The target, small ubiquitin-related modifier (SUMO) from a flowering plant: MEKRGVRLQQQNRVPENCVDRSKNMSANDEDKKPAGDHINLKVKGQDGNEVFFRIKRSTQLKKLMNAYCDRQSVEINSIAFLFDGRRLRAEQTPDELEMEEGDEIDAMLHQTGGGIGF

The starting binder, a nanobody: QVQLVESGGGLVQPGGSLRLSCAASGFTFSNYVMGWFRQDPGKEREFVAALNSGGGITAYADSVKGRFTISRDNAKNTLYLQMNNPKPEDTAVYYCARGVYDYDDDIWVIDNYWGQGTQVTVSS

Here is the predicted structure of the unmutated complex.
């Protein structure tokens, strides 16, 4: 059984640094754990566009939010992230929220006061 | 412009085998994490497998472990999925995907470049 001796970066080039630190999908112990160390989550924008993430269940959602906003080229303060109808806080984790594999986070454009023109 | 073109789908019998291919262009293929997703009509797209840029590290969904094998040929800019012993539940449209991995946060972010996919139908 290969716990975390498996890493997604075993080549001798520097390509991982050239593409925003791409590397590592934990392969794992997943078939033995109820949820494993990682979870796949989907962030769905108001335009219907979806961005998929694979993160540790202990990762603060701030990191997912930052990655989403960087990917979409928007300011993090312009987006409200909702899970199960509630606004997410940056310090929360998938474990604390009891998120499950494939759960959806809604990304909403943050308008002033939630009303038009305000 | 990033292009990912899936092929090799078709009808396969349970217990048989099928090999999917994904031809990549518009980026330096050997620098990226690559993966496969699949989607049934009316269902959400789900993760199947992923492979690091060098090909030495893999991840699989529990439902396909031991049956499917992901691989790549960086000289040909091609990602593969070998599907052995397919089951009716593996029937889906299969998509390849390019990802960006953040080592500091252990986050894989899937790029939003989706082709039309390739249909796999498992039936007797």
């Amino acid at each position: 059984m290969e716990k975390r001796g498996v890493r997604l970066q075993q080549q001798n080039r520097v390509p991982e640094n050239c593409v925003d630190r791409s590397k590592n999908m934990s392969a794992n112990d997943e078939d033995k754990k109820p949820a494993g160390d990682h979870i796949n989550l989907k962030v769905k924008g108001q335009d219907g566009n979806e961005v998929f993430f694979r993160i540790k269940r202990s990762t603060q959602l701030k990191k997912l939010m930052n990655a989403y906003c960087d990917r979409q080229s928007v300011e993090i303060n312009s987006i409200a992230f909702l899970f199960d109808g509630r606004r997410l806080r940056a310090e929360q984790t998938p474990d604390e929220l009891e998120m499950e594999e494939g759960d959806e986070i809604d990304a909403m454009l943050h308008q002033t006061g939630g009303g038009i023109g305000f | 412009q990033v292009q990912l073109v899936e092929s090799g789908g078709g009808l396969v019998q349970p217990g048989g085998s099928l090999r999917l291919s994904c031809a990549a262009s518009g980026f330096t293929f050997s620098n990226y994490v690559m993966g496969w997703f699949r989607q049934d009509p009316g269902k959400e797209r789900e993760f199947v497998a992923a492979l690091n840029s060098g090909g030495g590290i893999t991840a699989y969904a529990d439902s396909v472990k031991g049956r499917f094998t992901i691989s790549r040929d960086n000289a040909k800019n091609t990602l593969y999925l070998q599907m052995n012993n397919p089951k009716p539940e593996d029937t889906a449209v299969y998509y390849c995907a390019r990802g960006v991995y953040d080592y500091d946060d252990d986050i894989w972010v899937i790029d939003n470049y989706w082709g039309q996919g390739t249909q796999v139908t498992v039936s007797s």

The site spans target strands and a neighboring helix. The binder's CDR3 loop pairs its backbone with target F52 and R54 and rests side chains on target F53 and I55. Around this hydrophobic patch lie the target's basic K56, K63 and R71, while binder framework residues cover target F52. Numbering is sequential along each chain, not an antibody scheme. All structures and outcomes are computational estimates, and none has been measured.

The first candidate is D102S + Y113Q, at two CDR3 residues with no stable target contact. It is predicted to weaken binding. No reliable complex is modelled, so contacts cannot explain the loss.

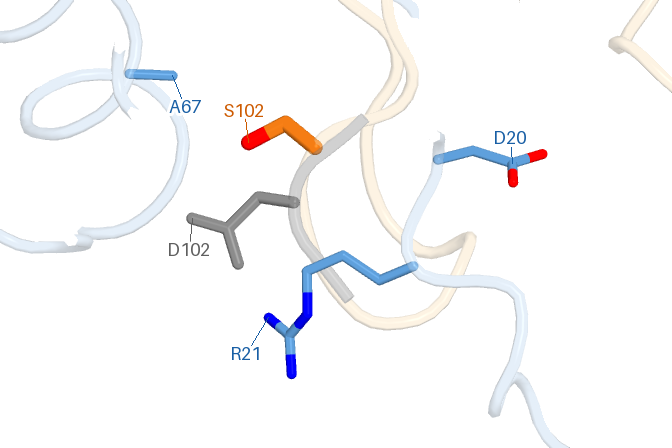
D102S, with the old side chain gray, the new one orange, and target D20, R21 and A67 blue. Only one of the repeated predictions is pictured each time, with dashes for its possible hydrogen bonds; the text goes by what most predictions agree on, which may be fewer bonds.

Y32F + D106S alters a CDR1 tyrosine touching target V19 and a CDR3 aspartate that hydrogen-bonds to target H38 and forms a salt bridge with target K56. The pair is computed to be unfavorable. Its placement is uncertain, though losing the aspartate's polar contacts is a plausible cause.

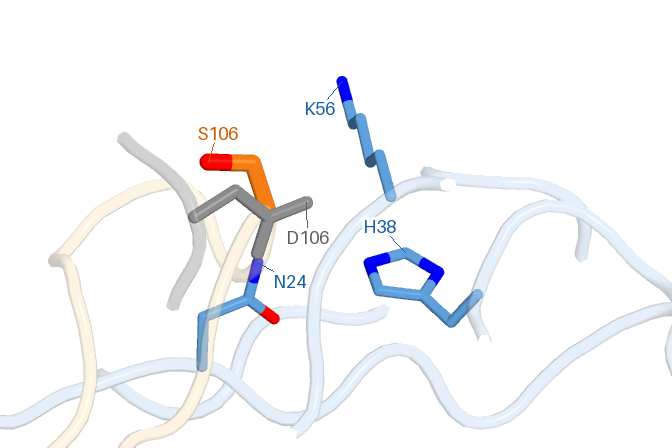
D106S, overlaid on the earlier pose, with target N24, H38 and K56.

G54N + V109M replaces a CDR2 glycine without steady contacts and a CDR3 valine lying against target F53 and R71. Predicted to strengthen binding, it becomes the working design. Methionine additionally reaches target V51 and A67, suggesting that a longer, flexible chain better fills the space between strand and helix. Binder N54 only grazes target K23, but the pose also moves and binder N52 gains a hydrogen bond to target S22, so credit is uncertain.

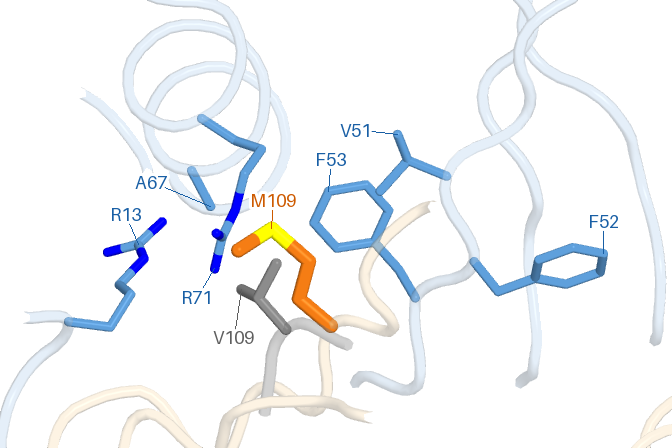
V109M among target V51, F53, A67 and R71.

In N52R + Y103R, the old asparagine supplies that bond to target S22, and the CDR3 tyrosine now touches target R21. The result is predicted to be harmful. Binder R52 forms a salt bridge with target D20, while binder R103 finds no lasting partner; the new bridge apparently does not repay the losses.

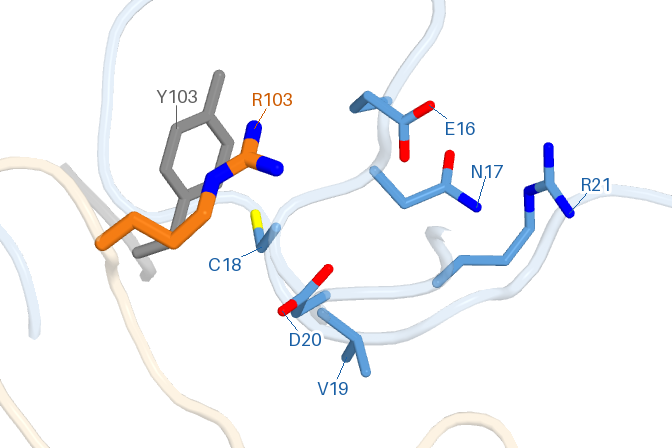
Y103R with target residues E16 through R21.

I57T + I110F changes a CDR2 isoleucine touching target S22 and a CDR3 isoleucine that meets target F52 through both packing and a backbone hydrogen bond. This is computed to be highly favorable and is carried forward. Binder F110 keeps both interactions, T57 has no steady contact, and framework F47 gains target R54 as the contacts with target R21 and S22 disappear. Aromatic packing against target F52 may help, although neither change is tested alone.

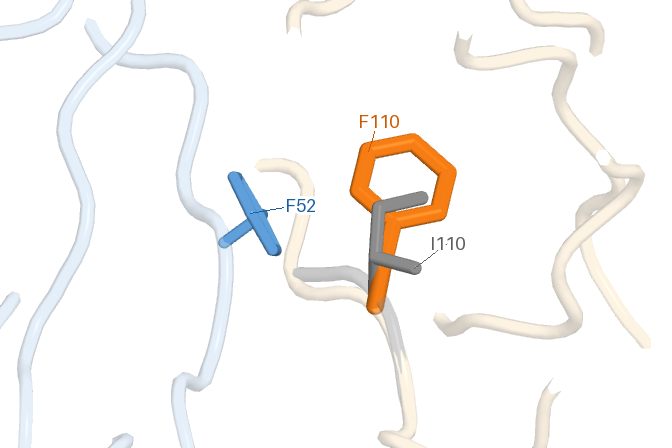
I110F beside target F52.

F110Y + D111N alters that phenylalanine on target F52 and the adjacent aspartate, which forms a salt bridge with target R71. Binding is predicted to weaken sharply. Tyrosine retains the contacts with target F52, but asparagine touches target R71 without pairing charges, and binder F47 leaves target R54. Either the lost charge or the added hydroxyl could be responsible.

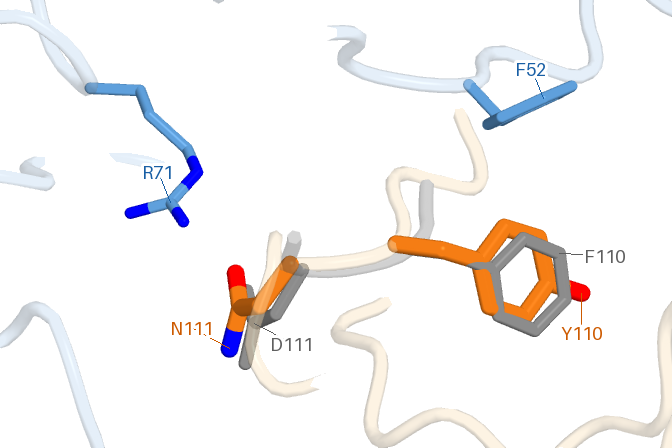
F110Y + D111N with target F52 and R71, the old binder overlaid on the new pose.

V33A + M109I changes a CDR1 valine with no regular partner and the methionine spanning target V51, F53, A67 and R71. It is predicted to be harmless but no improvement, so the working design stays. Isoleucine keeps only target F53 and R71, suggesting that a shorter aliphatic chain can suffice.

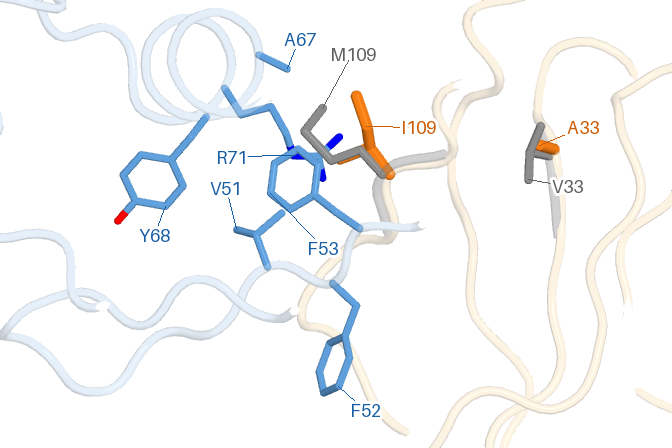
V33A + M109I with target V51, F53, A67 and R71.

M109Y + D111L replaces the same methionine and the aspartate paired with target R71. The combination is computed to be very unfavorable. Tyrosine touches only target F53, and leucine scarcely reaches target R71. A rigid ring may fit poorly here, with the lost salt bridge possibly adding to the cost.

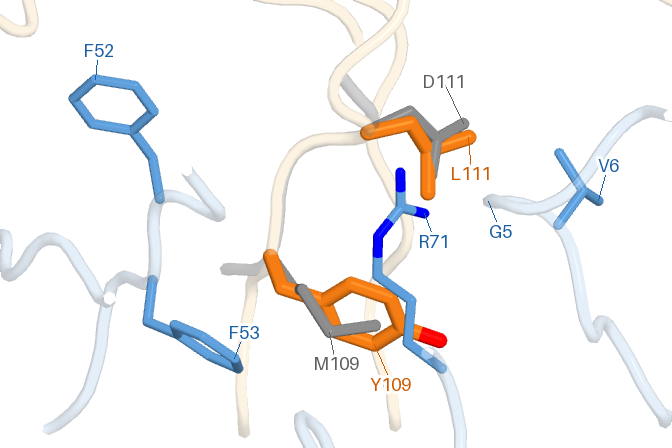
M109Y + D111L with target F53 and R71, the old binder overlaid on the new pose.

D106V + M109W exchanges the aspartate on target H38 and K56 and the methionine between strand and helix. It is predicted to weaken binding greatly. The binder adopts a different pose, with valine bonding backbone to backbone with target K56 and tryptophan touching target F53 and A67. The large ring and the missing bond to target H38 may both contribute.

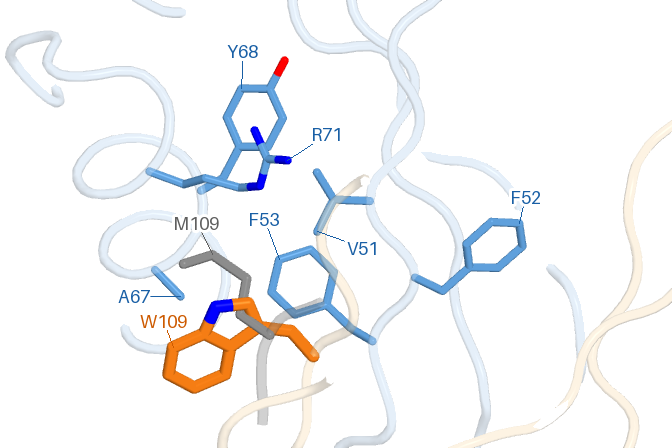
M109W among target V51, F53, A67 and R71.

I107V + F110D shortens an isoleucine touching target F53, I55 and K63 and replaces the ring on target F52. The outcome is predicted to be very harmful. Valine loses target K63, and binder A59 leaves target R54. Aspartate keeps the backbone pairing and adds bonds, including a salt bridge to target R71, but these may not offset placing a charge beside hydrophobic residues.

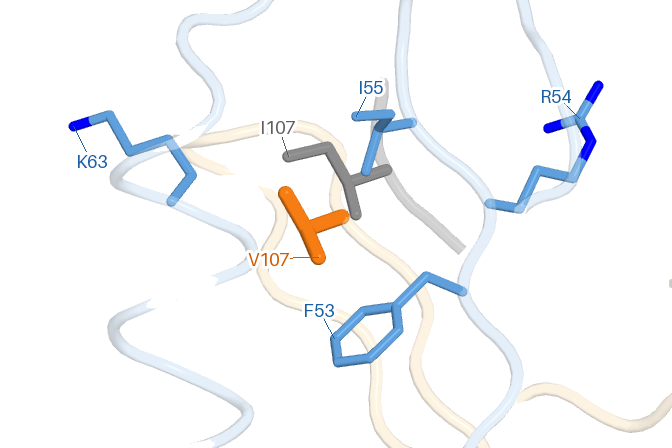
I107V with target F53, I55 and K63, the old binder overlaid on the new pose.

W108Q + F110W alters the aromatics that lie against target R54 and F52, respectively, and pair with their backbones. This is computed to be strongly unfavorable. Both backbone bonds survive, but glutamine loses the packing against target R54, and binder D105 loses its salt bridge to target K63. New contacts nearby apparently fail to compensate.

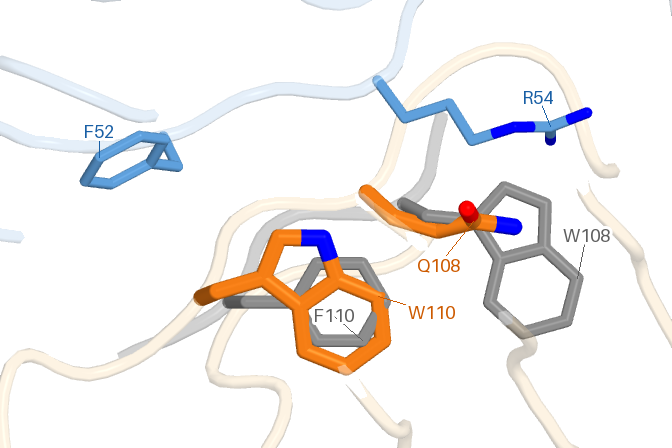
W108Q + F110W with target F52 and R54, the old binder overlaid on the new pose.

V33A + Y103K + W108F + D111A changes two residues now without steady contacts, the tryptophan on target R54 and the aspartate paired with target R71. The set is predicted to be helpful and becomes the working design. Phenylalanine preserves the interactions with target R54, while alanine nestles against target V51 and R71. Binder I107 and F110 lose some packing. The salt bridge is dispensable in this setting, perhaps because a small nonpolar group fits well, though no single change can claim the gain.

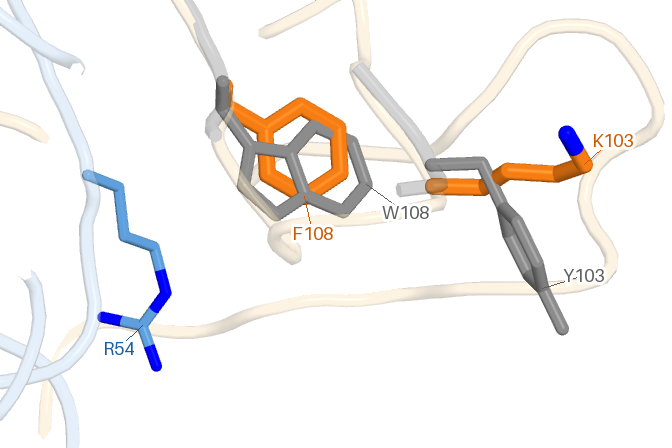
Y103K + W108F with target R54.

I107R + N112E puts charges in place of an isoleucine on target I55 and an asparagine hydrogen-bonded to target N49. Predicted binding is much weaker. No dependable pose emerges, but arginine plausibly suits neither the hydrophobic patch nor its basic surroundings.

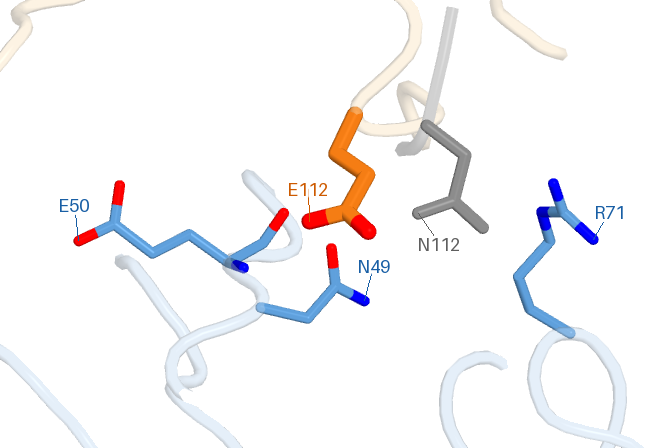
N112E, overlaid on the earlier pose, with target N49, E50 and R71.

A59Y + A111G changes a CDR2 alanine touching target R54 and the CDR3 alanine on target V51 and R71. Together they are computed to be highly unfavorable. Tyrosine adds contact with target H38, while glycine trades its packing for a backbone hydrogen bond to target R71, and framework R45 leaves target F52. The missing methyl group, a looser loop or tyrosine's bulk could explain this.

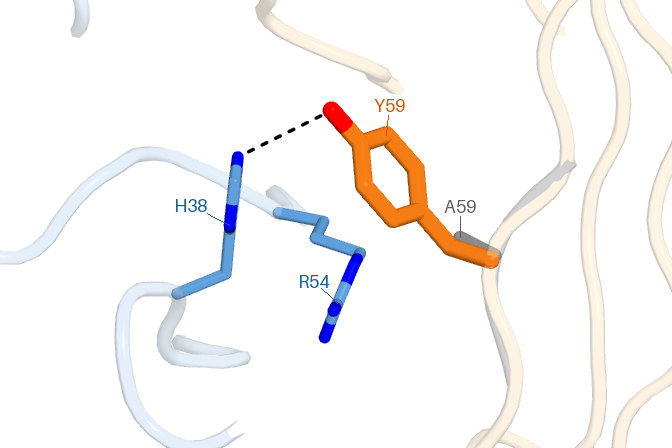
A59Y with target H38 and R54, the old binder overlaid on the new pose.

D106L + I107Q + F108E + N112E replaces CDR3 residues contacting target H38, K56, I55, R54 and N49. It is predicted to be severely harmful. The binder cannot be placed reliably, probably because polar anchors and hydrophobic packing are removed together.

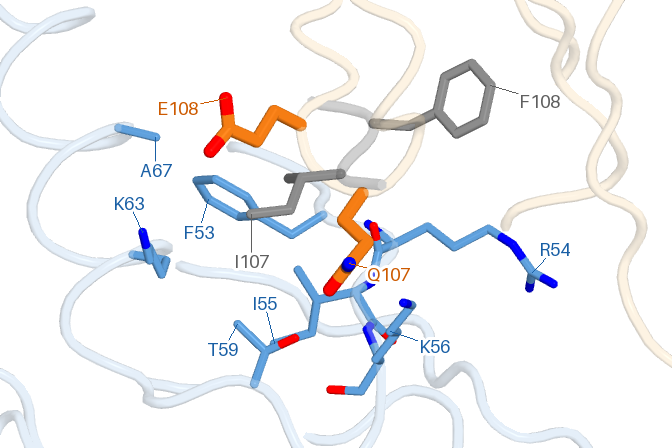
I107Q + F108E, overlaid on the earlier pose, with target F53, R54, I55 and K56.

D106F + Y113W alters the aspartate on target H38 and K56 and a tyrosine that now hydrogen-bonds to target R71. The pair is predicted to weaken binding substantially. Phenylalanine touches only target K56, and tryptophan merely brushes target R71, suggesting that bulk cannot replace the hydrogen bonds.

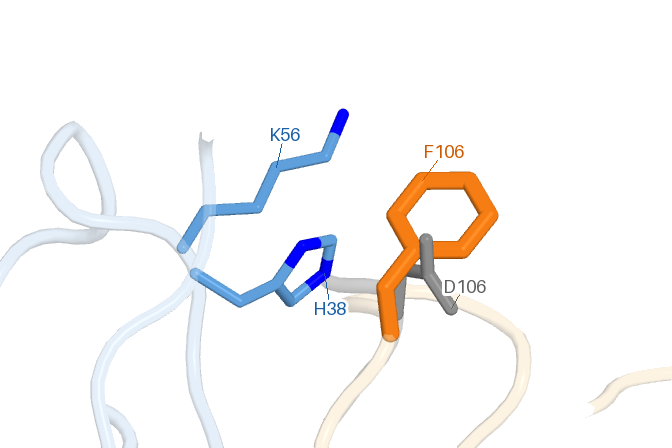
D106F with target H38 and K56.

D106R + N112K makes positive the residues hydrogen-bonded to target H38 and N49. The computed effect is very unfavorable. Both bonds vanish, arginine sits close to target K56, and lysine grazes target R71. Charge repulsion probably compounds the loss.

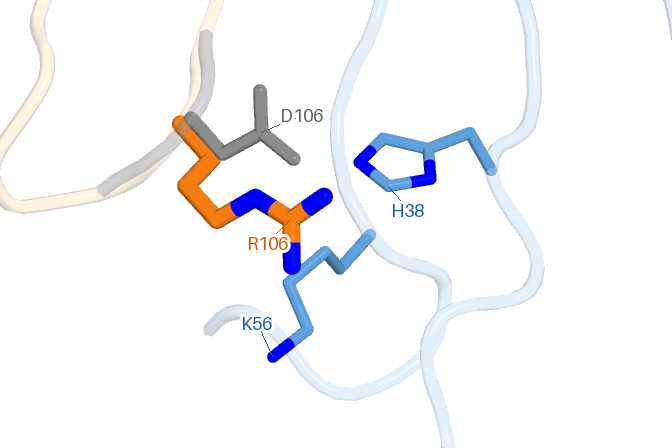
D106R with target H38 and K56.

F110V + N112P replaces the phenylalanine paired with the backbone of target F52 and the asparagine bonded to target N49. This is predicted to be very harmful. Valine keeps the backbone bond, but proline only skims target E50. Binder R45 and W114 leave target F52 as binder F47 moves onto it. The lost hydrogen bond, proline's rigidity or the missing ring may be at fault.

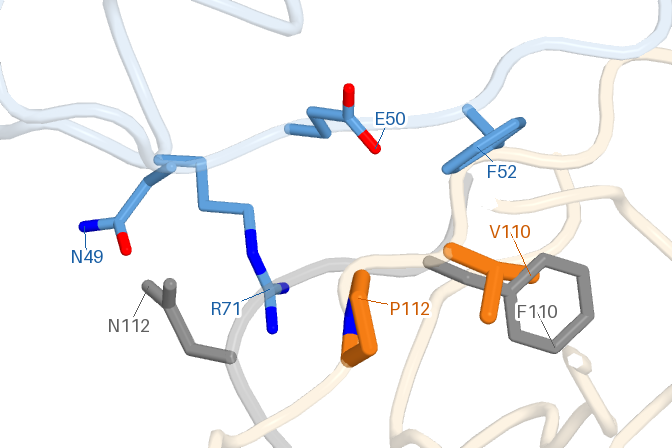
F110V + N112P with target N49, E50, F52 and R71.

The best design carries V33A + G54N + I57T + Y103K + W108F + V109M + I110F + D111A. It has a confidently modelled interface and is predicted to bind far better than the start.

Its sequence: QVQLVESGGGLVQPGGSLRLSCAASGFTFSNYAMGWFRQDPGKEREFVAALNSNGGTTAYADSVKGRFTISRDNAKNTLYLQMNNPKPEDTAVYYCARGVYDKDDDIFMFANYWGQGTQVTVSS

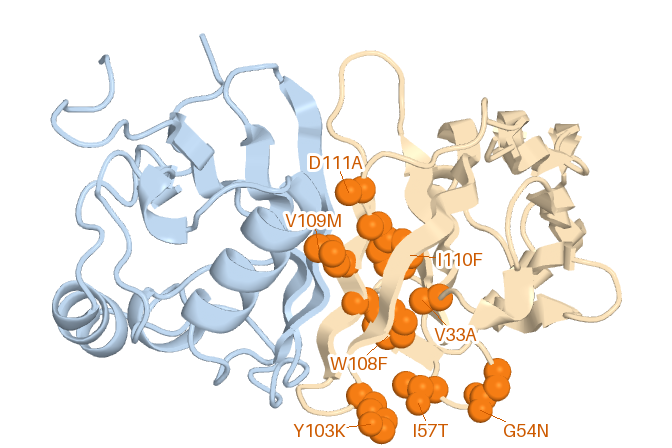
The final complex, with the target pale blue, the binder pale orange and changed side chains as orange spheres.

The predictions favor a CDR3 whose positions 108 and 110 pair with the backbone of target R54 and F52, while framework F37, R45 and W114 cover target F52. The loop's center does best when hydrophobic: isoleucine at 107, an aromatic at 108, methionine or isoleucine at 109, phenylalanine at 110 and alanine at 111, where aspartate also serves. Polar residues flank it, with binder D105 meeting target K63, D106 meeting target H38 and K56, N112 meeting target N49, and Y113 meeting target R71.

On the binder, the predictions disfavor replacing D106, N112 or Y113, putting large rings at 109, or introducing charge at 107, 108 or 110. Because every candidate combines changes, these preferences are inferences, best supported at D106, where varied replacements all accompany weaker predicted binding.